Nanobody substitutions against a HicB family antitoxin

The target was a HicB family antitoxin from a type II toxin-antitoxin system of Longimicrobium sp., possibly just one domain of the protein. The binder was a 121-residue nanobody.

Target sequence: MIYRDYTASYEFDADDGVLHGRVEGIRDIVTFEAERVEDLEREFQISVDVYLEHCARKGREPNRPGEQRKRAAS

Starting nanobody: QVQLVESGGGLVQAGGSLRLSCAASGRSLSTYNMGWFRQAPGKEREFVAVVEGFGGGTDYAHSVKGRFTISRDNAKNTVYLQMNSLKPEDTAVYYCAVARIWIRSGDADYWGQGTQVTVSS

Here is the predicted structure of the unmutated complex.
Amino acid sequence: MIYRDYTASYEFDADDGVLHGRVEGIRDIVTFEAERVEDLEREFQISVDVYLEHCARKGREPNRPGEQRKRAAS
Amino acid sequence: QVQLVESGGGLVQAGGSLRLSCAASGRSLSTYNMGWFRQAPGKEREFVAVVEGFGGGTDYAHSVKGRFTISRDNAKNTVYLQMNSLKPEDTAVYYCAVARIWIRSGDADYWGQGTQVTVSS
């Protein structure tokens, strides 16, 4: 899954009976869950949108895959 | 929906230890990241520690690494912060926080009321 340059992975949690998703490649923690595989993309997109809105509201630059290396090199 | 009940704050001498607890209730917490922020007088709220709901990974602010340990008890829906080798600069109101989206810069979905930790010299 790809959305606004973010990617995610997911796995099934047998204890809770849900799919757990995580946005990959960033230091912040952005997670989501879905009851069905067909809902994963929607929940992923919502979680990314909420993350970006939150960062903008706080005046903080969001983490993006690969961008942290460029800043560390400055 | 989610209710957070904090305990364990107080006054301690420098070099001492405290253990903060935060019991969460209301919903399944398996997907939630849980952790702590703190705010000292005149400063912005800052990240302290987090334990992930997915995979159980932990992370810490640089200023507390090696001294603080976060842990989670799924059976009790509780997160703990073991604070060792406390310093006067650790003095702050400590906030329990729970979020599906955890942002290190100082925000989360649900917040506890805060508990005062005072470290005297």

The site on the target took in strand residues such as H20, R22, T31 and E33, the R27 to I29 loop, a helix carrying V50, Y51, H54 and K58, and the loop beyond it from R60. Numbering runs sequentially along each chain and follows no antibody scheme. All the structures and binding outcomes here were computed, and none was measured at the bench. Substitutions always refer to the binder, and each trial was compared with the baseline, the best design up to that point. At the outset that was the starting nanobody, which could not be placed reliably on the target.

Trial 1 made E52Q+I101W+W102Y, and its predicted binding was judged worse than the baseline's. It removed a charge from CDR2 and put a bulky aromatic pair in CDR3. Neither design had a trustworthy pose, so contacts could not explain the loss.

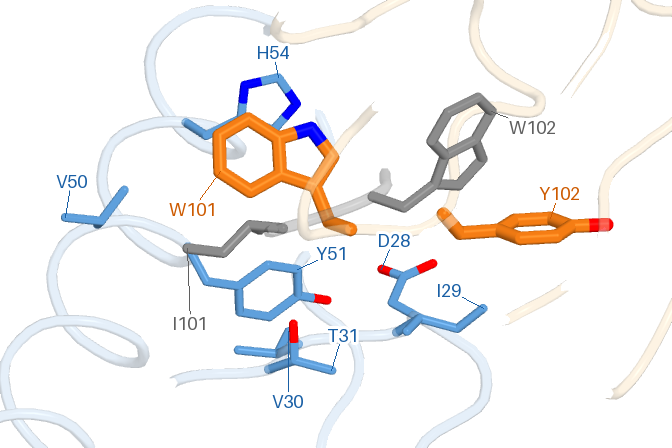
I101W+W102Y near target D28 to T31, Y51 and H54, with old side chains in gray, new ones in orange and target residues in blue. The close-ups each come from a single predicted structure, whose polar contacts are dashed; the discussion ignores those that don't recur across predictions.

In trial 2, I101N+S105Q was predicted to bind less strongly than the baseline. Both substitutions put amides into CDR3, one at the expense of a hydrophobic side chain, and the binder's placement remained uncertain.

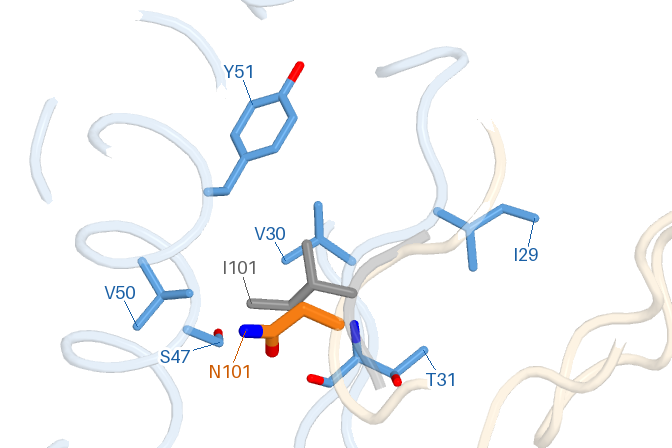
I101N with target I29, V30, T31, V50 and Y51.

Trial 3 tried S28P+S30E, and predicted affinity was essentially unchanged. A proline and an acid in CDR1 did nothing to settle the pose, and the variant was set aside.

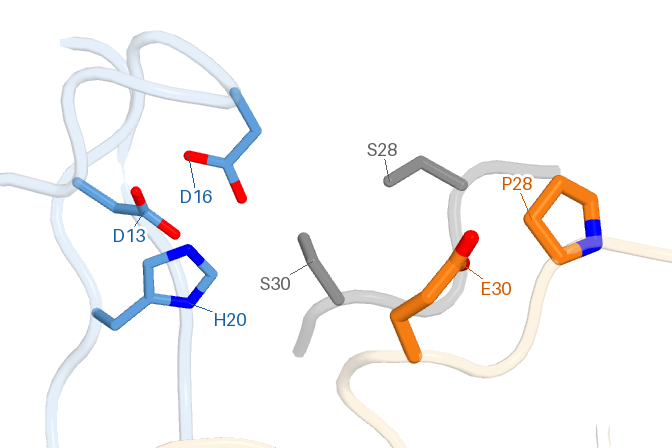
S28P+S30E with target D13, D16 and H20.

The I101S+I103L variant of trial 4 was judged worse in predicted binding. It made one CDR3 isoleucine small and polar and moved the branch point of the other. Again there was no dependable interface to read.

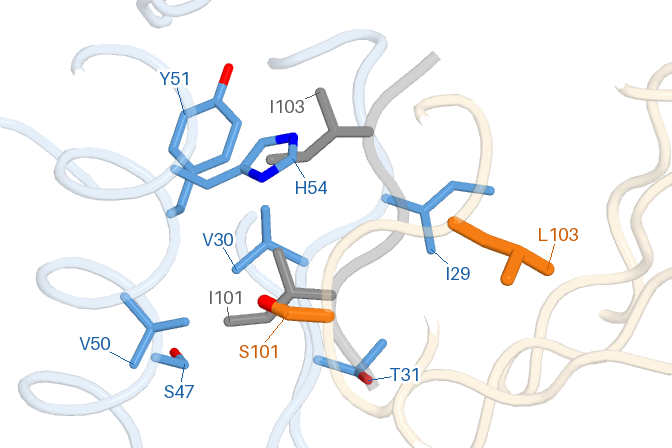
I101S+I103L with target I29, V30, V50, Y51 and H54.

In trial 5, F54V+W102E was expected to bind less strongly than the baseline. CDR2 and CDR3 each lost an aromatic ring. That may have cost surface for burial, but with both poses unresolved this was only a guess.

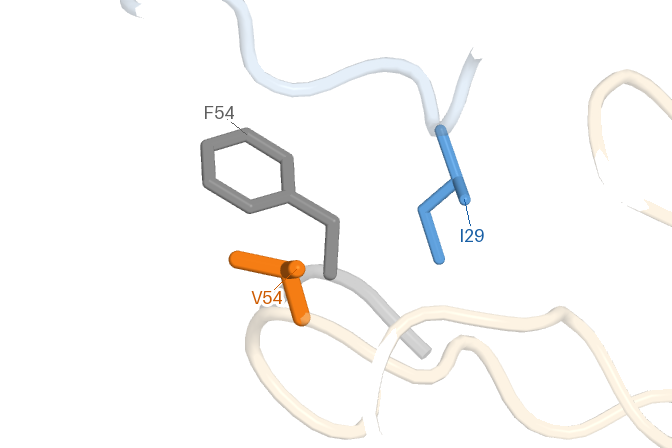
F54V near target I29, with the old binder laid onto the new pose.

After S30G+N33S in trial 6, computed affinity stayed about the same. In CDR1, the binder's new S33 just grazed target I29, and its G30 made no consistent contact. Neither was kept.

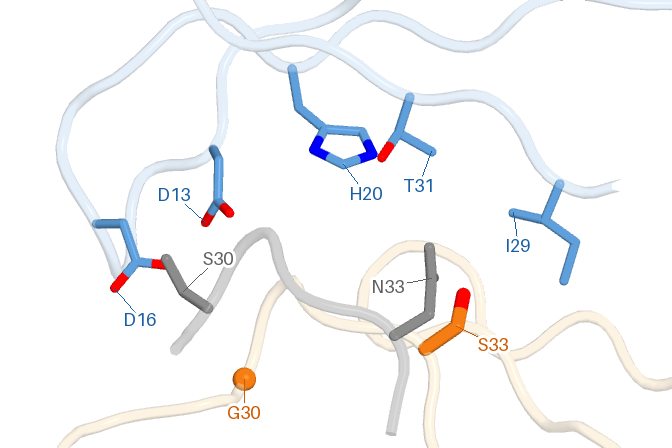
S30G+N33S with target D13, D16, H20, I29 and T31.

Trial 7 combined L29F+A99G+R100K, and predicted binding was judged better. There was now a pose to interpret. The binder's K100, in CDR3, paired backbone to backbone with target T31 and also hydrogen bonded from its main chain to that residue's side chain, while the lysine lay against target E33 and formed a salt bridge. This is a natural way to grip an exposed strand edge with an acid beside it. The binder's F29 and G99 made no steady contact, though they could have reshaped CDR1 and CDR3. Since arginine is also positive, charge alone did not explain the gain, and the lysine could not take sole credit. All three substitutions went into the new baseline.

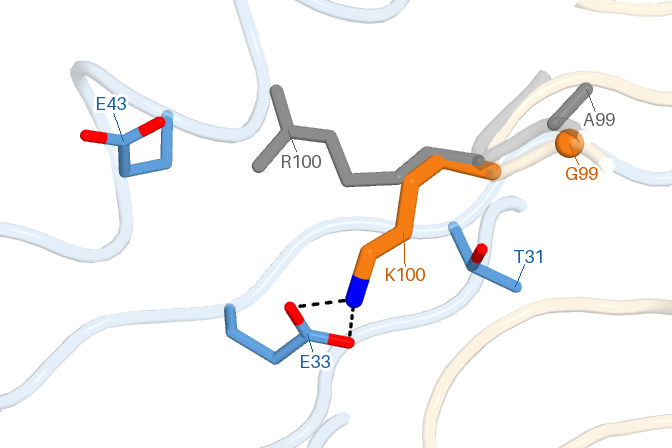
A99G+R100K with target T31, E33 and E43.

In trial 8, D59G+I103H was predicted to bind less strongly than this baseline. The binder's D59, in CDR2, had had no regular partner, whereas its I103 had nestled among target D28, Y51, H54 and R60. A polar ring may have fitted that space poorly, but the variant could not be placed with confidence.

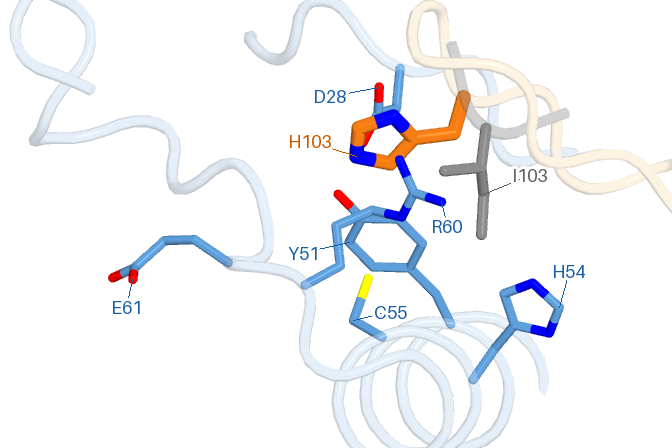
I103H with target D28, Y51, H54, C55 and R60.

With E52G+K100D in trial 9, predicted affinity fell sharply, and the pose became unreliable. The binder's E52 had formed a salt bridge with target R22 and rested against target I29, and glycine could do neither. The aspartate, meanwhile, put a negative charge where the lysine had paired with target E33. Giving up both salt bridges, perhaps with repulsion added, was a plausible cause.

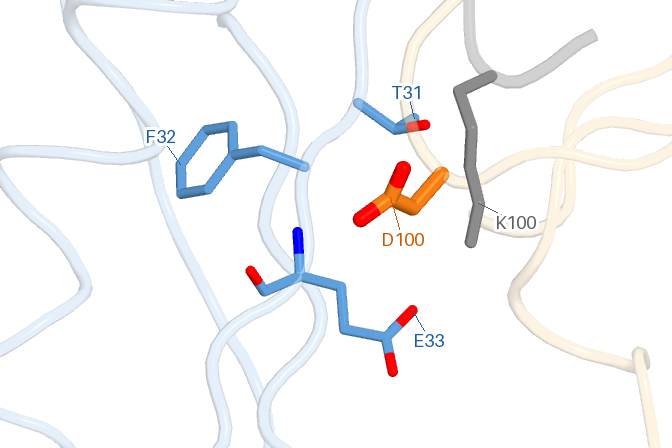
K100D with target T31, F32 and E33.

The K100I+I101L variant of trial 10 was judged far worse in predicted binding, and no clear pose survived. Isoleucine at binder position 100 had no charge to offer target E33. The binder's I101 had sat against target V30, V50 and Y51, a hydrophobic patch between strand and helix. Leucine kept the chemistry but altered the shape, and its share of the loss could not be separated out.

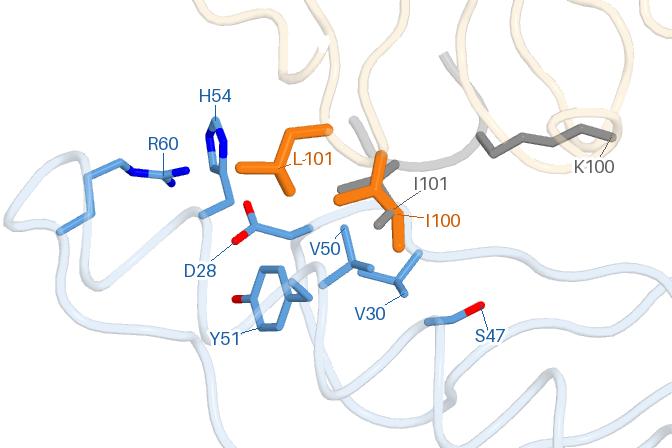
K100I+I101L with target D28, V30, V50, Y51 and H54.

In trial 11, F54V+I103P+R104G was predicted to bind much more weakly than the baseline. The binder's F54 had lain across target E11, D13 and H20, which valine would cover less well. Its R104 had leaned on target R27, despite their like charges, and hydrogen bonded through its backbone to target D28. Proline followed by glycine could well have changed the course of CDR3 here, although the new pose was too uncertain to show it.

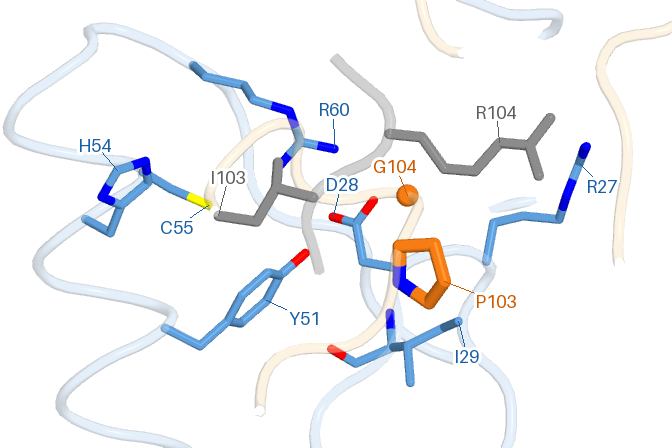
I103P+R104G with target R27, D28, Y51, H54 and R60, the variant laid onto the earlier design's pose.

Trial 12 made F54E+I103R, and computed affinity was greatly reduced. In the baseline pose, the glutamate would have faced the target's acidic E11 and D13, and the long arginine would have approached target R60. Both invited repulsion, but the variant gave no secure pose in which to check.

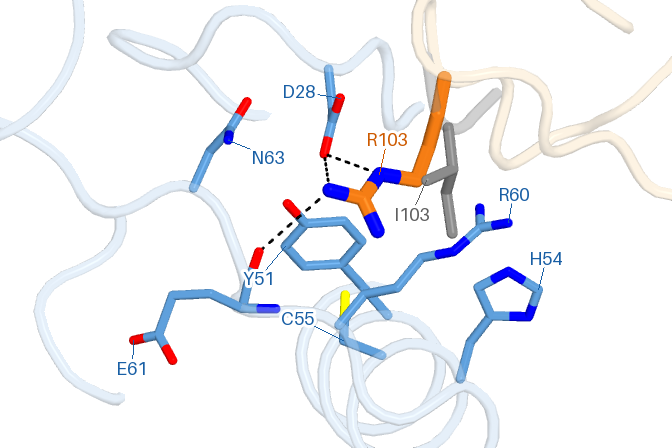
I103R with target D28, Y51, H54, R60 and E61.

Trial 13 tested K100N+I103T+R104D, whose predicted binding was judged worse, with the placement again in doubt. Asparagine could not supply the salt bridge to target E33, and threonine offered less nonpolar surface toward target Y51. An aspartate might look attractive beside target R27, but it would also sit near target D28, and any benefit it brought did not rescue the combination.

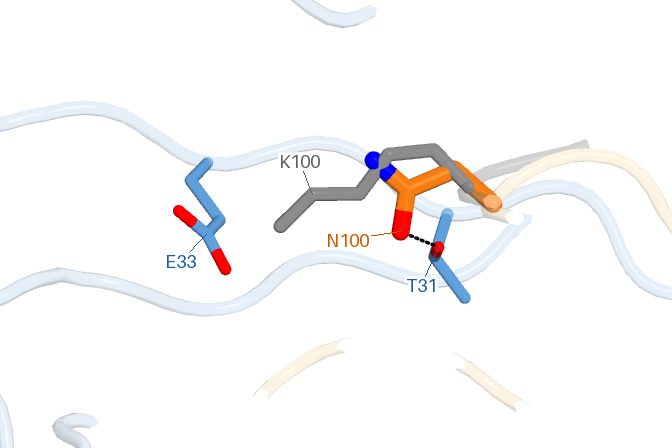
K100N with target T31 and E33.

In trial 14, N33K+I103L+R104S was expected to bind much less strongly, and its pose was unresolved. The binder's N33 had hydrogen bonded to target T31, right by the backbone pairing, where a long lysine may have been hard to accommodate. Serine gave up the arginine's reach along target R27, and leucine changed the shape presented to the target helix. Any of these could have contributed.

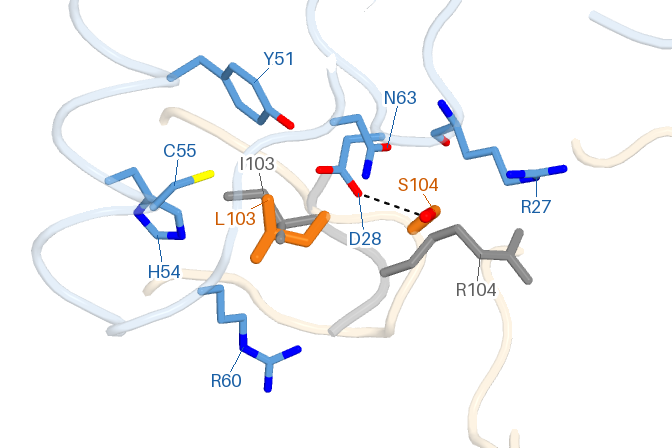
I103L+R104S with target R27, D28, Y51, H54 and R60.

After F54P+I103R in trial 15, predicted affinity dropped steeply, with no reliable pose. Proline took away the ring that had covered target H20 and constrained the CDR2 backbone. The large loss echoed trial 12, but both variants also lacked the binder's F54, so their shared arginine could not be singled out.

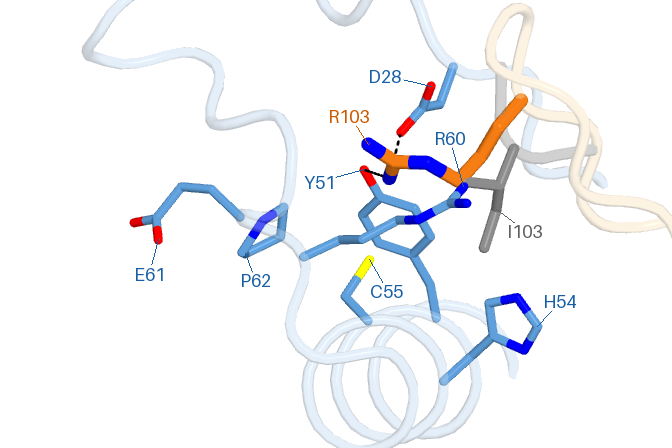
I103R with target D28, Y51, H54, R60 and P62.

The T31V+F54M+D107K variant of trial 16 was judged worse in modelled binding and could not be firmly placed. The binder's T31 had touched target D16, and valine removed its hydroxyl from that polar setting. Methionine replaced a flat ring with a flexible chain. The binder's D107 had contacted and hydrogen bonded to target H54, and reversing its charge near target K58 was probably unhelpful.

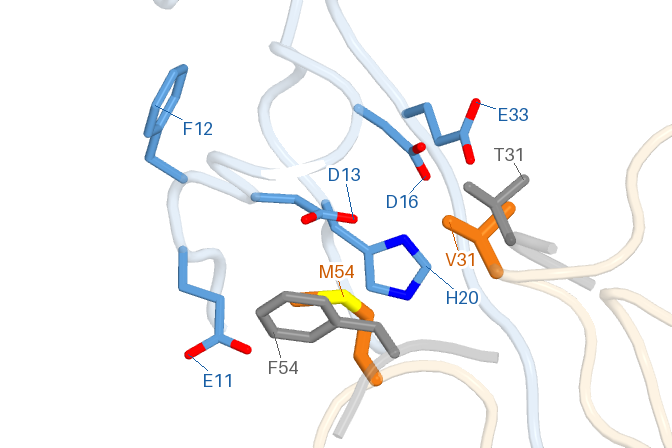
T31V+F54M with target E11, D13, D16, H20 and E33.

In trial 17, F54I+R104Q+S105G was predicted to bind less strongly, and the pose was again indefinite. The binder's S105 had touched and hydrogen bonded to target R60, and glycine removed its hydroxyl. Glutamine relieved the like-charge pairing with target R27, with no net gain. Isoleucine at binder position 54, like the earlier replacements there, lacked an aromatic face, which suggested that hydrophobicity alone was not enough, though that position was never changed by itself.

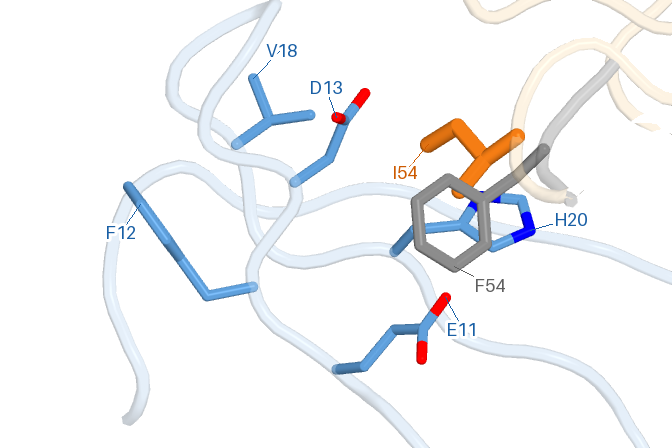
F54I with target E11, F12, D13, V18 and H20.

With W102F+I103G in trial 18, predicted affinity improved. The binder's F102 kept the backbone pairing with target I29 but lost the tryptophan's packing against it. G103 only brushed target D28, giving up the isoleucine's contacts with target Y51, H54 and R60. The contacts therefore did not explain the gain. Glycine may have allowed CDR3 a backbone shape unavailable to the other residues tried at 103, or the smaller ring at 102 may have eased crowding. The pair became part of the baseline.

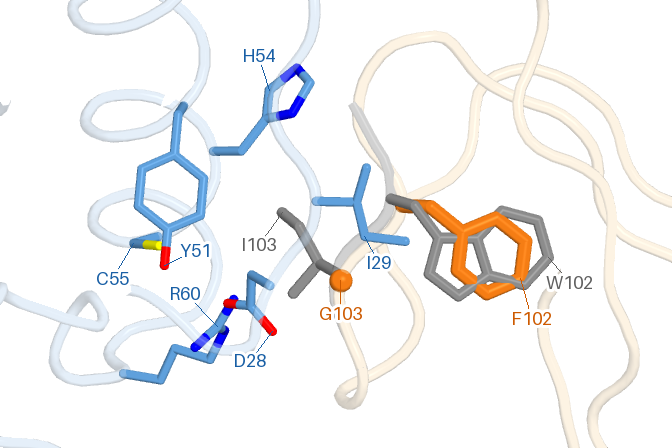
W102F+I103G with target D28, I29, Y51, H54 and R60.

Trial 19 introduced G106A+A108P, and predicted binding was judged far better. The binder's G106 had scarcely reached target K58, whereas A106 settled against target Y51 and H54, putting a methyl group on the rings that I103 had once touched. Binder position 108 made no steady contact before or after, so the proline may have helped by stiffening CDR3. Nearby, the binder's S105 stopped resting on target R60 and gained hydrogen bonds to target D28 and the backbone of target E61. The loop seemed to have reseated itself, although the contributions of the two substitutions could not be separated. Both were kept.

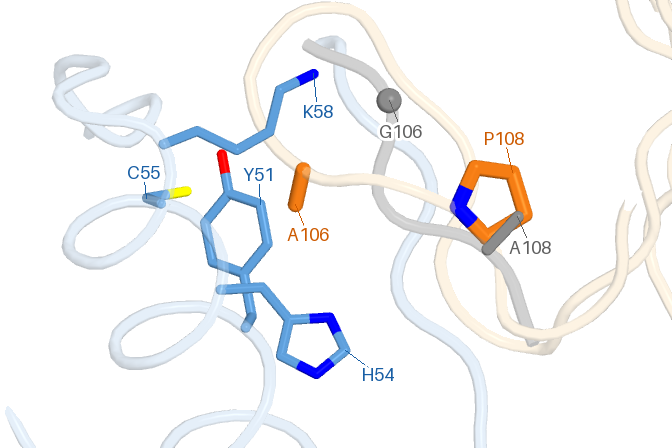
G106A+A108P with target Y51, H54, C55 and K58, the old binder laid onto the new pose.

That variant was the best overall, carrying L29F+A99G+R100K+W102F+I103G+G106A+A108P. It was predicted to bind far better than the starting nanobody, and its interface was modelled with confidence.

Final nanobody: QVQLVESGGGLVQAGGSLRLSCAASGRSFSTYNMGWFRQAPGKEREFVAVVEGFGGGTDYAHSVKGRFTISRDNAKNTVYLQMNSLKPEDTAVYYCAVGKIFGRSADPDYWGQGTQVTVSS

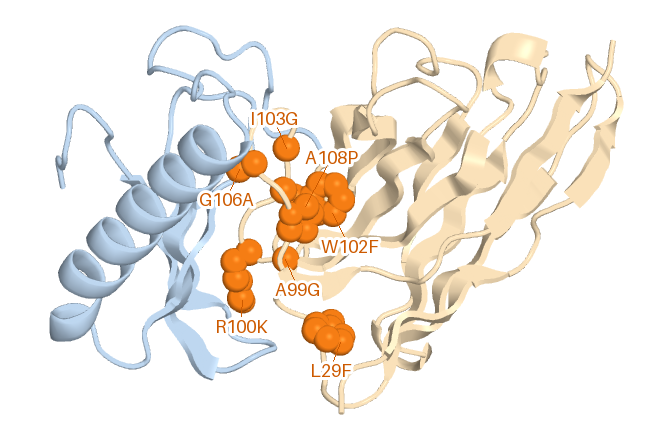
The whole final complex, with the target in pale blue, the binder in pale orange and side chains that differ from the start as orange spheres.

What the predictions favored against this target was a CDR3 that paired its backbone with target T31 and I29, through binder positions 100 and 102. Along that loop they favored lysine at 100 for target E33, isoleucine at 101 for the patch of target V30, V50 and Y51, and phenylalanine at 102 together with glycine at 103. Beyond these came arginine at 104 lying along target R27, serine at 105 hydrogen bonding around target D28 and E61, alanine at 106 against target Y51 and H54, an acid at 107 for target K58, and proline at 108.

Outside CDR3, the favored design kept the binder's aromatic F54 over target E11, D13 and H20. Its small polar CDR1 residues S30, T31 and N33 hydrogen bonded to target D16, E33 and T31, respectively. Its acids E52, D59 and framework E44 met target R22, R27 and R60, in that order.

The predictions argued against acidic or neutral replacements for the binder's K100, losing the ring at 54, replacing I101 or R104, and putting bulky or charged side chains at 103. Because substitutions always came in groups, these preferences are inferences from combinations. Still, the favored designs suggested that the shape of CDR3 mattered alongside its chemistry, since they included glycines and a proline that made little or no contact with the target.